The starting design was a 124-residue nanobody (VHH) set against a cupin domain-containing protein from Pseudomonas aeruginosa. Every structure here was modelled, and every verdict on binding is a prediction drawn from those models, not a measurement.

Target sequence: FSTACYMVSMDDASEEFPTFAHPGTEFLHLLEGELIYRHGNQLYPMQAGDSLTFDGEVPHGPEKLVKVPIRLLSIMNYGAD

Starting nanobody: QVQLQESGGGLVQAGGSLRLSCAASGRTVRSLTMGWFRQAPGKEREFVAAILIYSGMTYDADSVKGRFAISRDNAKNTVYLQMNSLKPEDTAVYYCAAMEKNSFPFRESAYDYWGQGTQVTVSS

Folding the sequences together gives this model.
């Protein structure tokens, strides 16, 4: 299995947010800012220091930016047990 | 259907800065996620950074965190890669790439369009 690590940044609100779906498990850790994150039909308010781990195959992505700038650490594990 | 033209590469001393540009032309340019990859001699091409069209979300590879910044000028359909604190290991051909689909920007196979590349050489 493999692990990918990226820094995700968002500033001022834009026209719309993408929805993602991919194989594997994703871990998000919010480093700065506040947002509401969607996974399937569930909404998760996040503030700095909060983390989520979820099934990447379920549609997911930012729902609303509450306090910018947003900095997220994104780690994806593909093929994990 | 989309053409990408990189510019701004060159020779720079370690610790210096460069800004790369990639102008997109053709149909559907407003609906593209755009990014940068690089290929050093003898190595596989690797993801550097991307900016998503809808949200302006940016993704940066861990190897360039804090040093490189991607941005977009929507009026010109141009993305930029600001490269600061350059190191000799940043020496590579830098490629601009674009994709029409709404998927993660890390993998080469996700990108539909590619530029010819621009050489960046960082001397010590």
């Amino acid at each position: 299995f493999s692990t990918a690590c990226y820094m995700v940044s968002m500033d001022d609100a834009s026209e719309e947010f993408p929805t993602f779906a991919h194989p594997g498990t994703e871990f998000l850790h919010l480093l700065e800012g506040e947002l509401i994150y969607r996974h399937g039909n569930q909404l998760y308010p996040m503030q700095a220091g909060d983390s989520l781990t979820f099934d990447g195959e379920v549609p997911h992505g930012p729902e609303k930016l509450v306090k910018v700038p947003i900095r997220l650490l994104s780690i994806m594990n593909y093929g994990a047990d | 259907q989309v053409q990408l033209q990189e510019s701004g590469g060159g020779l720079v001393q370690a610790g210096g800065s460069l800004r790369l540009s990639c102008a997109a032309s053709g149909r559907t340019v407003r609906s593209l996620t755009m990014g940068w990859f690089r290929q050093a001699p003898g190595k596989e091409r690797e993801f550097v950074a991307a900016i998503l069209i809808y949200s302006g979300m940016t993704y940066d590879a861990d190897s360039v965190k804090g040093r490189f910044a991607i941005s977009r000028d929507n009026a010109k359909n141009t993305v930029y890669l600001q490269m600061n604190s350059l190191k000799p290991e940043d020496t590579a051909v830098y490629y601009c790439a674009a994709m029409e689909k709404n998927s993660f920007p890390f993998r080469e196979s996700a990108y539909d369009y590619w530029g010819q590349g621009t050489q960046v050489t960082v001397s010590s």

Numbering runs sequentially along each chain, without an antibody scheme. The nanobody lay along a target strand, with backbone hydrogen bonds from its Thr58 and Asp60 to the target's Ser9 and Met7. In CDR2, Tyr54 and Ser55 bonded to the target loop spanning Ser14 to Glu16, while Leu52 and Met57 rested on the target's Pro18 and Phe20. In CDR3, Phe104 and Phe106 together covered the target's Tyr6, Phe20, His22 and Met76.

Each variant was compared with the parent sequence, meaning the best design up to that point.

## Variant 1: position 56

With arginine in place of Gly56 in CDR2, the variant was predicted to perform on par with the parent sequence. The glycine had only grazed the target's Ser9 and Ser14. Arginine made a salt bridge to the target's Asp11 and a hydrogen bond to the backbone of Glu15, but neighbouring Ser55 slipped off the target's Phe17. The new polar contacts brought no net gain, and the parent was kept.

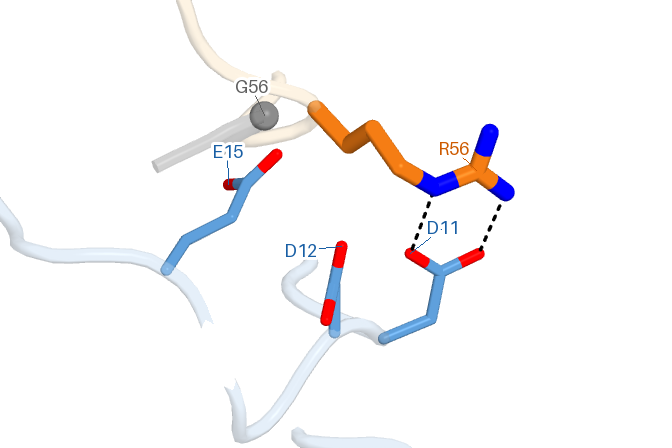
Arginine in place of Gly56 near the target's Asp11, Asp12 and Glu15, with the old side chain gray, the new one orange and target residues blue. Throughout, dashed lines are the polar contacts of just the one model drawn; the text follows the consensus of the predictions, so the two can differ.

## Variant 2: positions 55, 58 and 59

Leucine in place of Ser55, serine in place of Thr58 and arginine in place of Tyr59 were together predicted to be unfavorable. Ser55 had bonded to the target's Ser14 and Glu16, Thr58 had paired with its strand, and Tyr59 had leaned on its Val8. The variant could not be placed reliably, so no single substitution could be blamed.

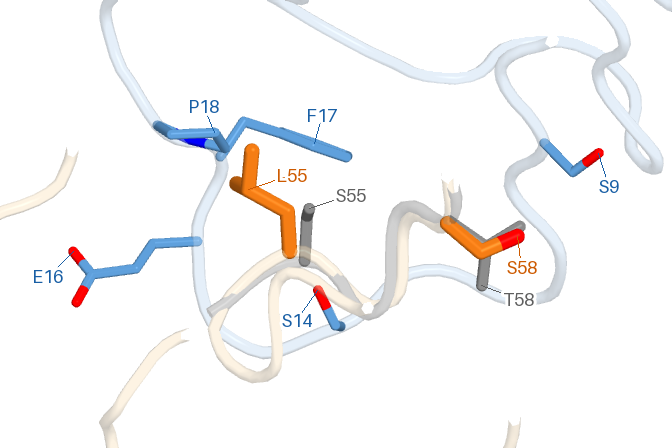
Leucine in place of Ser55 and serine in place of Thr58, overlaid on the earlier pose beside the target's Ser9, Ser14, Glu16 and Phe17.

## Variant 3: position 109

The form with lysine in place of Ser109 performed about as well as the parent sequence in the prediction. Neither side chain at this CDR3 position kept a steady contact with the target, so the added charge had no evident partner. The starting design remained the parent.

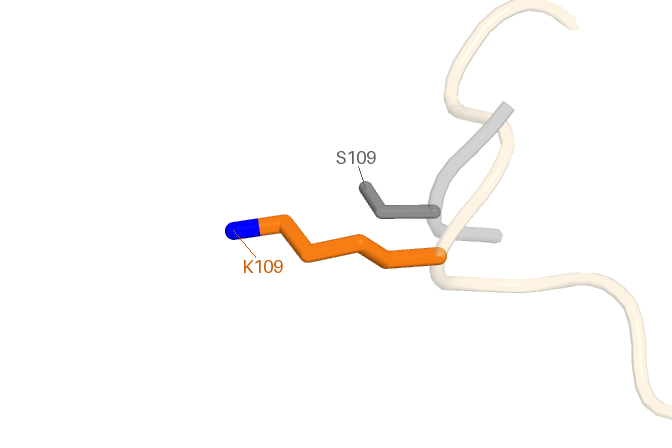
Lysine in place of Ser109, with no target residue close enough to draw.

## Variant 4: positions 104, 106 and 109

With proline in place of Phe104, tryptophan in place of Phe106 and lysine in place of Ser109, the nanobody was predicted to rank far above the parent sequence. Proline kept the target's Phe20 and His22 but gave up Met76. Tryptophan held the target's Tyr6 and Met76 and also reached His22 and Tyr78.

The larger indole plausibly filled this aromatic patch better, while proline may have stiffened CDR3. Lys109 still had no steady contact and had been neutral alone, which pointed to the other two without separating them. All three were carried forward.

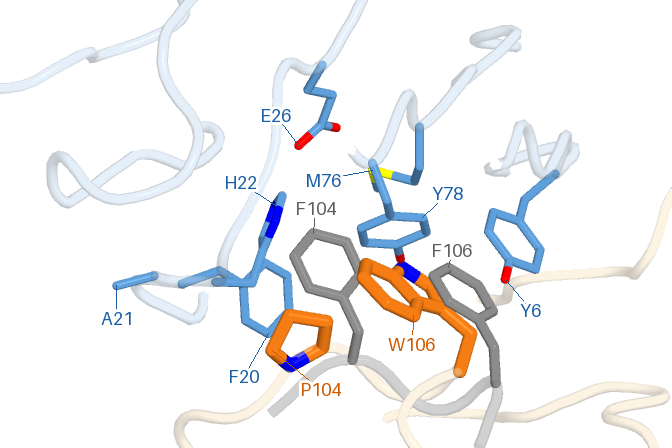
Proline in place of Phe104 and tryptophan in place of Phe106 among the target's Tyr6, Phe20, His22, Met76 and Tyr78.

## Variant 5: position 56

Arginine in place of Gly56, now alongside the altered CDR3, was predicted to benefit binding. Where glycine had just brushed the target's Ser9, arginine again reached Asp11 and the Glu15 backbone. This time Ser55 also gained a hydrogen bond to the target's Glu15, Leu52 picked up its Phe20 and Tyr59 its Tyr6.

A long, positive side chain suits this acidic loop, but its value apparently depended on how the rest of the interface sat. This variant became the parent.

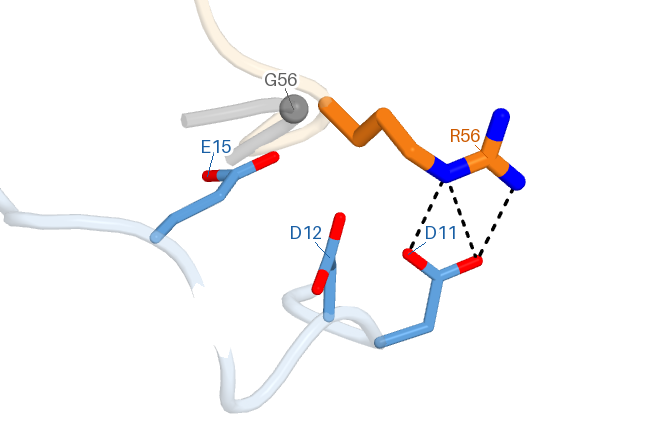
Arginine in place of Gly56 beside the target's Asp11, Asp12 and Glu15.

## Variant 6: position 108

The variant with aspartate in place of Glu108 was expected to bind more weakly than the parent sequence. Neither acid at this CDR3 position touched the target steadily, and Arg56 and Asn102 even gained contacts with the target's Asp12 and Pro18. The contacts did not explain the loss, and Glu108 stayed.

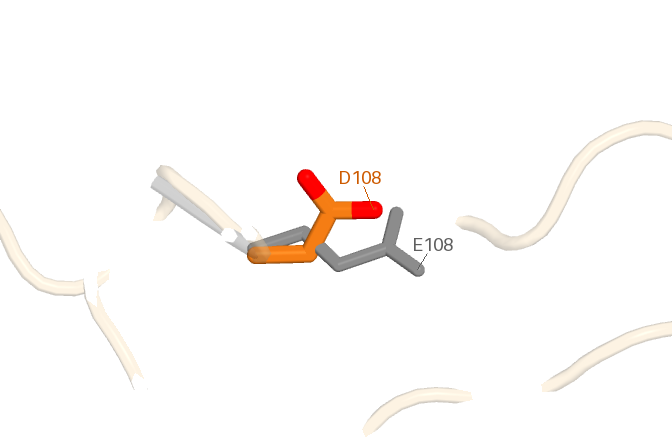
Aspartate in place of Glu108, with no target residue near enough to show.

## Variant 7: position 106

With tyrosine in place of Trp106, the variant was predicted to perform worse than the parent sequence. Tyrosine kept the target's Tyr6 and Met76 but lost His22, and adjacent Pro105 came off the target's Phe20. A single ring seemed too small to span the patch, so tryptophan was retained.

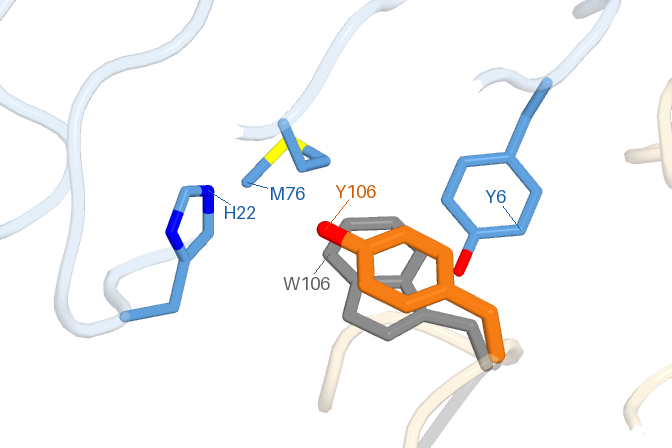
Tyrosine in place of Trp106 with the target's Tyr6, His22 and Met76.

## Variant 8: positions 30 and 53

Serine in place of Arg30 in CDR1, together with alanine in place of Ile53 in CDR2, was predicted to be favorable. Neither position had a steady target contact before or after. Elsewhere, Asn102 gained a hydrogen bond to the backbone of the target's Thr19 and settled against Phe20, while Leu52, Met57 and Tyr59 each lost some packing.

The smaller side chains may have let the loops resettle, but the contacts gave no clear reason for the gain. Both substitutions entered the parent sequence.

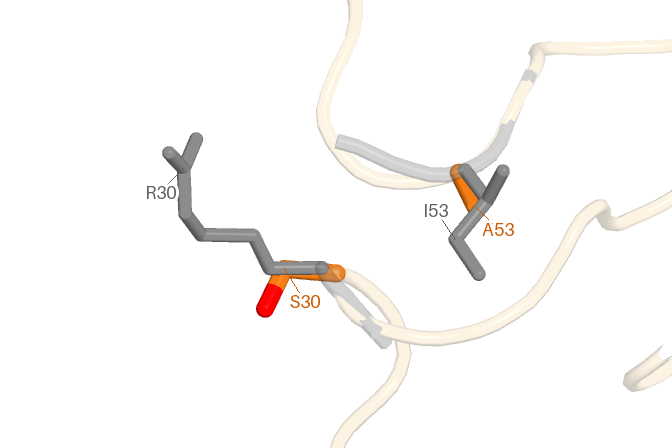
Serine in place of Arg30 and alanine in place of Ile53, with no target residue within drawing range.

## Variant 9: positions 52 and 56

The form with serine in place of Leu52 and asparagine in place of Arg56 fared far worse than the parent sequence in the prediction. No dependable pose emerged. Leu52 had covered the target's Pro18 and Arg56 had paired with its Asp11, so the substitutions presumably removed a hydrophobic contact and a charge pair at once.

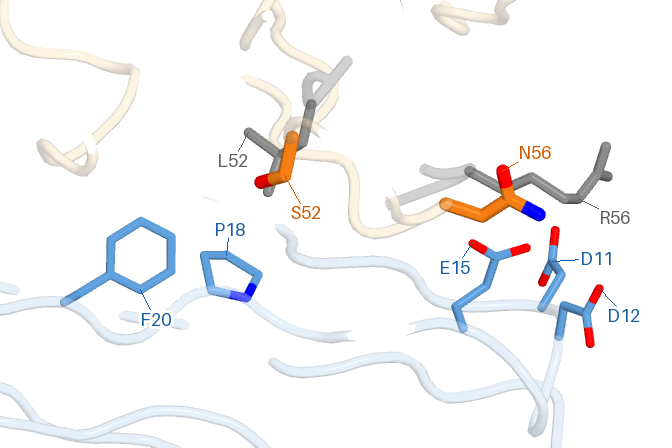
Serine in place of Leu52 and asparagine in place of Arg56, with the target's Asp11, Asp12, Glu15, Pro18 and Phe20.

## Variant 10: position 106

With phenylalanine in place of Trp106, the nanobody was predicted to rank far below the parent sequence. Phenylalanine still met the target's Tyr6, Met76 and Tyr78 but, like tyrosine, missed His22. Asn102 and Pro104 also lost the target's Phe20, and the bond to its Thr19 disappeared.

This lone reversion showed that tryptophan mattered in its own right, probably because its bulk helped seat the surrounding loop.

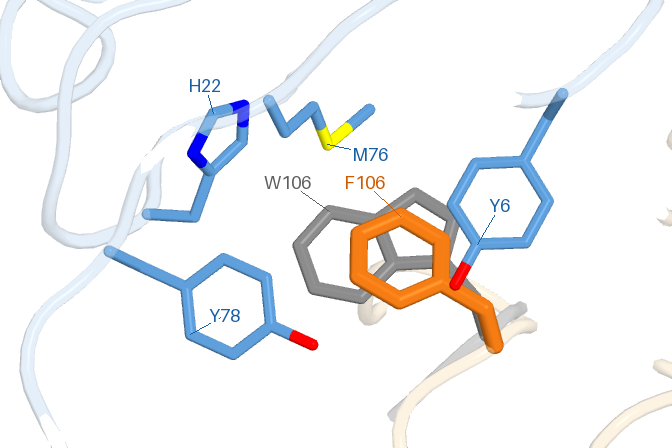
Phenylalanine in place of Trp106 facing the target's Tyr6, His22, Met76 and Tyr78.

## Variant 11: position 56

Glycine in place of Arg56 was predicted to be strongly detrimental to binding. Glycine has no side chain to reach the target's Asp11 or Glu15, and the modelled placement became uncertain. The starting design had managed with glycine here, so the interface seemed to have come to depend on arginine as other positions changed.

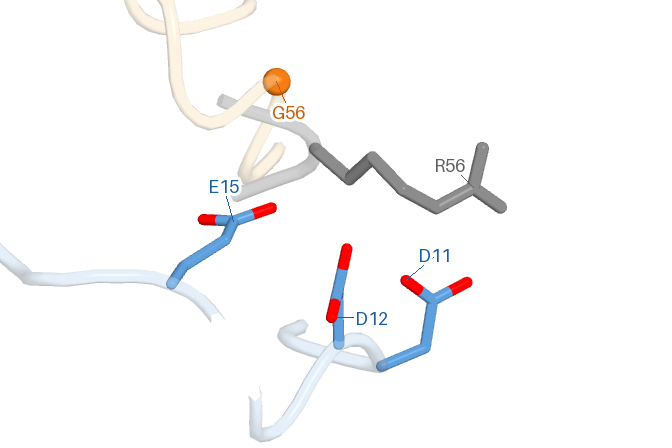
Glycine in place of Arg56, laid onto the earlier pose near the target's Asp11, Asp12 and Glu15.

## Variant 12: positions 52, 59 and 105

The variant with tyrosine in place of Leu52, leucine in place of Tyr59 and valine in place of Pro105 was expected to bind much more weakly than the parent sequence. Tyr52 traded the target's Pro18 for Phe20, and Leu59 kept its Val8 while adding Tyr6. Val105 lost the proline's contact with the target's Phe20, and Pro104 came away from both Phe20 and His22.

The losses clustered in CDR3, which made the valine a suspect, though this combination could not establish that.

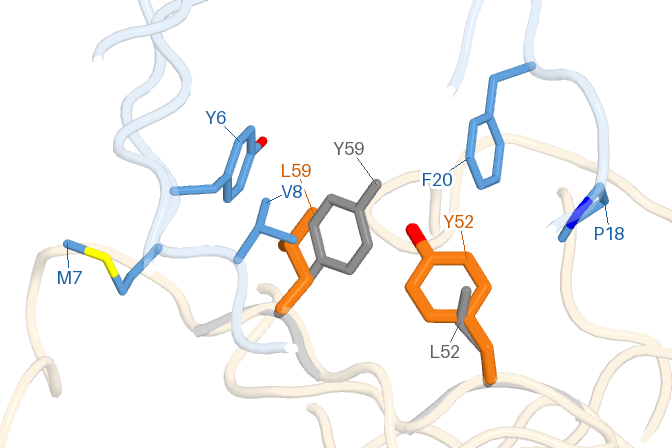
Tyrosine in place of Leu52 and leucine in place of Tyr59, with the target's Tyr6, Val8, Pro18 and Phe20.

## Variant 13: positions 56, 58 and 104

With proline in place of Arg56, tyrosine in place of Thr58 and isoleucine in place of Pro104, the variant was predicted to perform far worse than the parent sequence. The old residues had engaged the target's Asp11, its Ser9 backbone, and its Phe20 and His22, respectively. The new ones yielded no trustworthy pose. Losing arginine might have been enough, but the individual effects were unresolved.

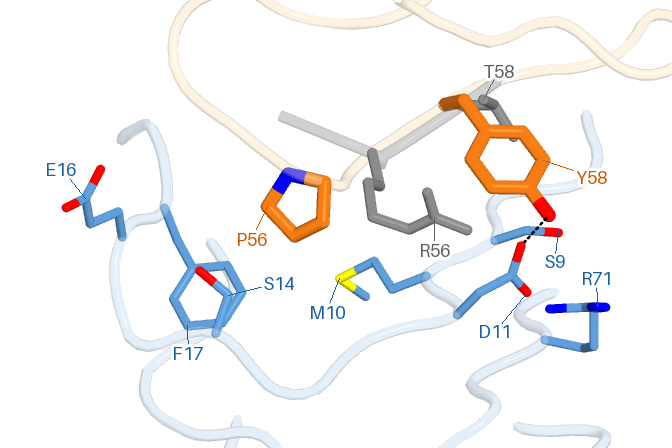
Proline in place of Arg56 and tyrosine in place of Thr58 near the target's Ser9, Met10, Asp11 and Ser14.

## Variant 14: positions 57 and 106

Proline in place of Met57, combined with phenylalanine in place of Trp106, was predicted to be highly unfavorable. Met57 had nestled among the target's Val8, Met10 and Phe17, and the variant found no convincing placement. Proline lacks methionine's reach and could distort the adjoining strand pairing, but Phe106 had already been very costly alone.

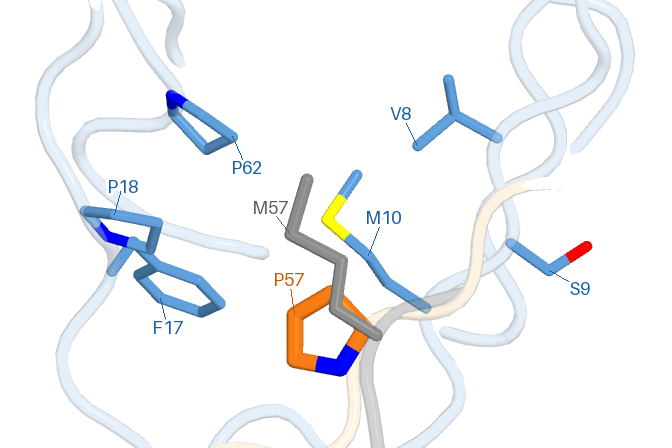
Proline in place of Met57 with the target's Val8, Ser9, Met10 and Phe17.

## Variant 15: positions 52, 56 and 106

The form with proline in place of Leu52, asparagine in place of Arg56 and phenylalanine in place of Trp106 fell far short of the parent sequence in the prediction. Pro52 kept the target's Pro18, but Asn56 lost the salt bridge and merely skimmed its Ser9 and Asp12. Phe106 again missed the target's His22, and the nanobody's Asp62 lost a backbone bond to the target's Cys5. The result fitted the earlier costs of removing Arg56 or Trp106.

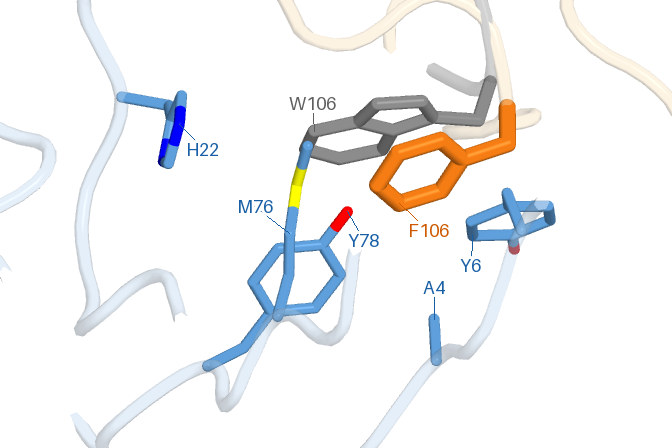
Phenylalanine in place of Trp106 beside the target's Ala4, Tyr6, His22, Met76 and Tyr78.

## Variant 16: position 105

With isoleucine in place of Pro105, the nanobody was predicted to rank far below the parent sequence. Proline had touched the target's Phe20, whereas isoleucine made no steady contact, and Asn102 and Pro104 lost Phe20 too. Valine had shown a similar pattern, suggesting that proline's constrained backbone shaped the loop in a way that hydrophobic bulk could not.

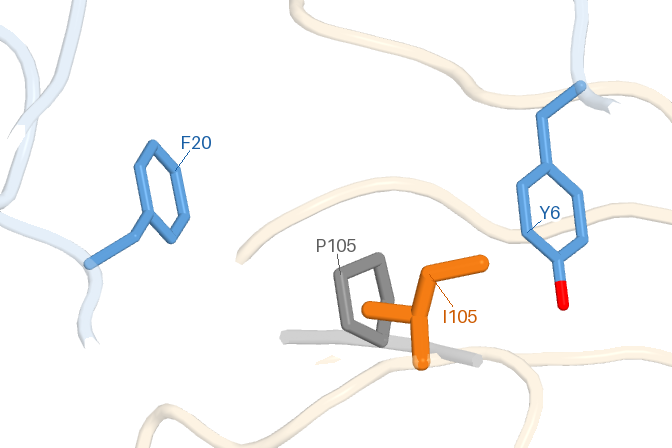
Isoleucine in place of Pro105 with the target's Tyr6 and Phe20.

## Variant 17: position 111

Phenylalanine in place of Tyr111 was predicted to help binding relative to the parent sequence. Neither ring at this CDR3 position contacted the target steadily. Leu52 and Met57 regained the target's Phe20 and Tyr59 regained its Tyr6, while Asn102 lost its hold on Thr19 and Phe20. Removing the hydroxyl presumably acted indirectly, by shifting the loop, and the substitution was kept.

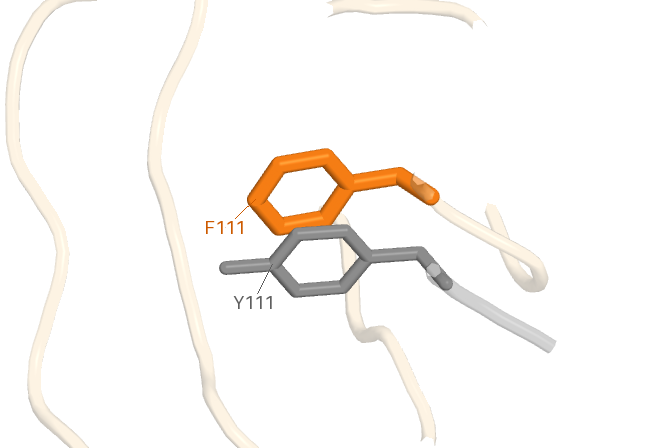
Phenylalanine in place of Tyr111, with no target residue close enough to appear.

## What the predictions favor

Variant 17 was the best design overall, predicted to bind far better than the start and modelled with a confident interface. It carried Ser30, Ala53, Arg56, Pro104, Trp106, Lys109 and Phe111.

Final nanobody: QVQLQESGGGLVQAGGSLRLSCAASGRTVSSLTMGWFRQAPGKEREFVAAILAYSRMTYDADSVKGRFAISRDNAKNTVYLQMNSLKPEDTAVYYCAAMEKNSPPWREKAFDYWGQGTQVTVSS

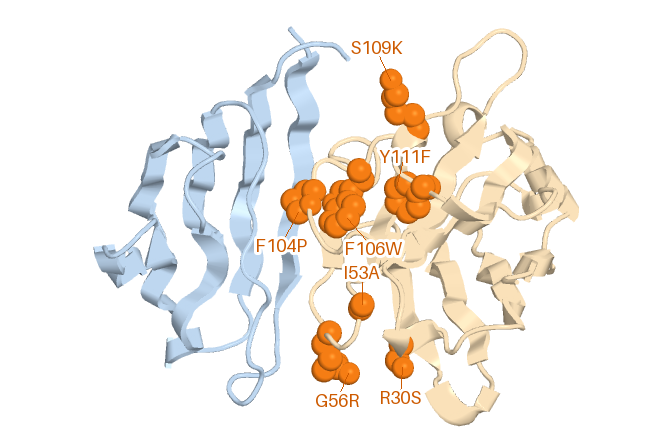
The whole final complex, with the target pale blue, the nanobody pale orange and side chains that differ from the start as orange spheres.

The predictions favored a binder that pairs with the target's exposed strand, here through the backbones of Thr58, Asp60 and Asp62 against the target's Ser9, Met7 and Cys5. Beside that strand, hydrophobic Leu52, Met57 and Tyr59, together with framework Phe47, covered the target's Tyr6, Val8, Met10, Phe17, Pro18 and Phe20. At position 56, a long, positive arginine suited the target's acidic loop around Asp11, once CDR3 had changed.

In CDR3, the models favored proline at 105 and tryptophan at 106, with Pro104 alongside, although its own contribution was never isolated. In the final pose the prolines covered the target's Phe20, His22, Met76 and Tyr78, and Trp106 lay against its Tyr6 and bonded to that residue's backbone. Tryptophan's advantage therefore may not rest on touching His22 itself. Arg107 added a salt bridge to the target's Asp81 but was never varied.

The changes to avoid, according to these predictions, were a smaller ring at 106, a branched side chain at 105, loss of the established Arg56 and shortening of Glu108. Positions without steady target contacts still deserved testing, since substitutions there moved the predicted binding in both directions.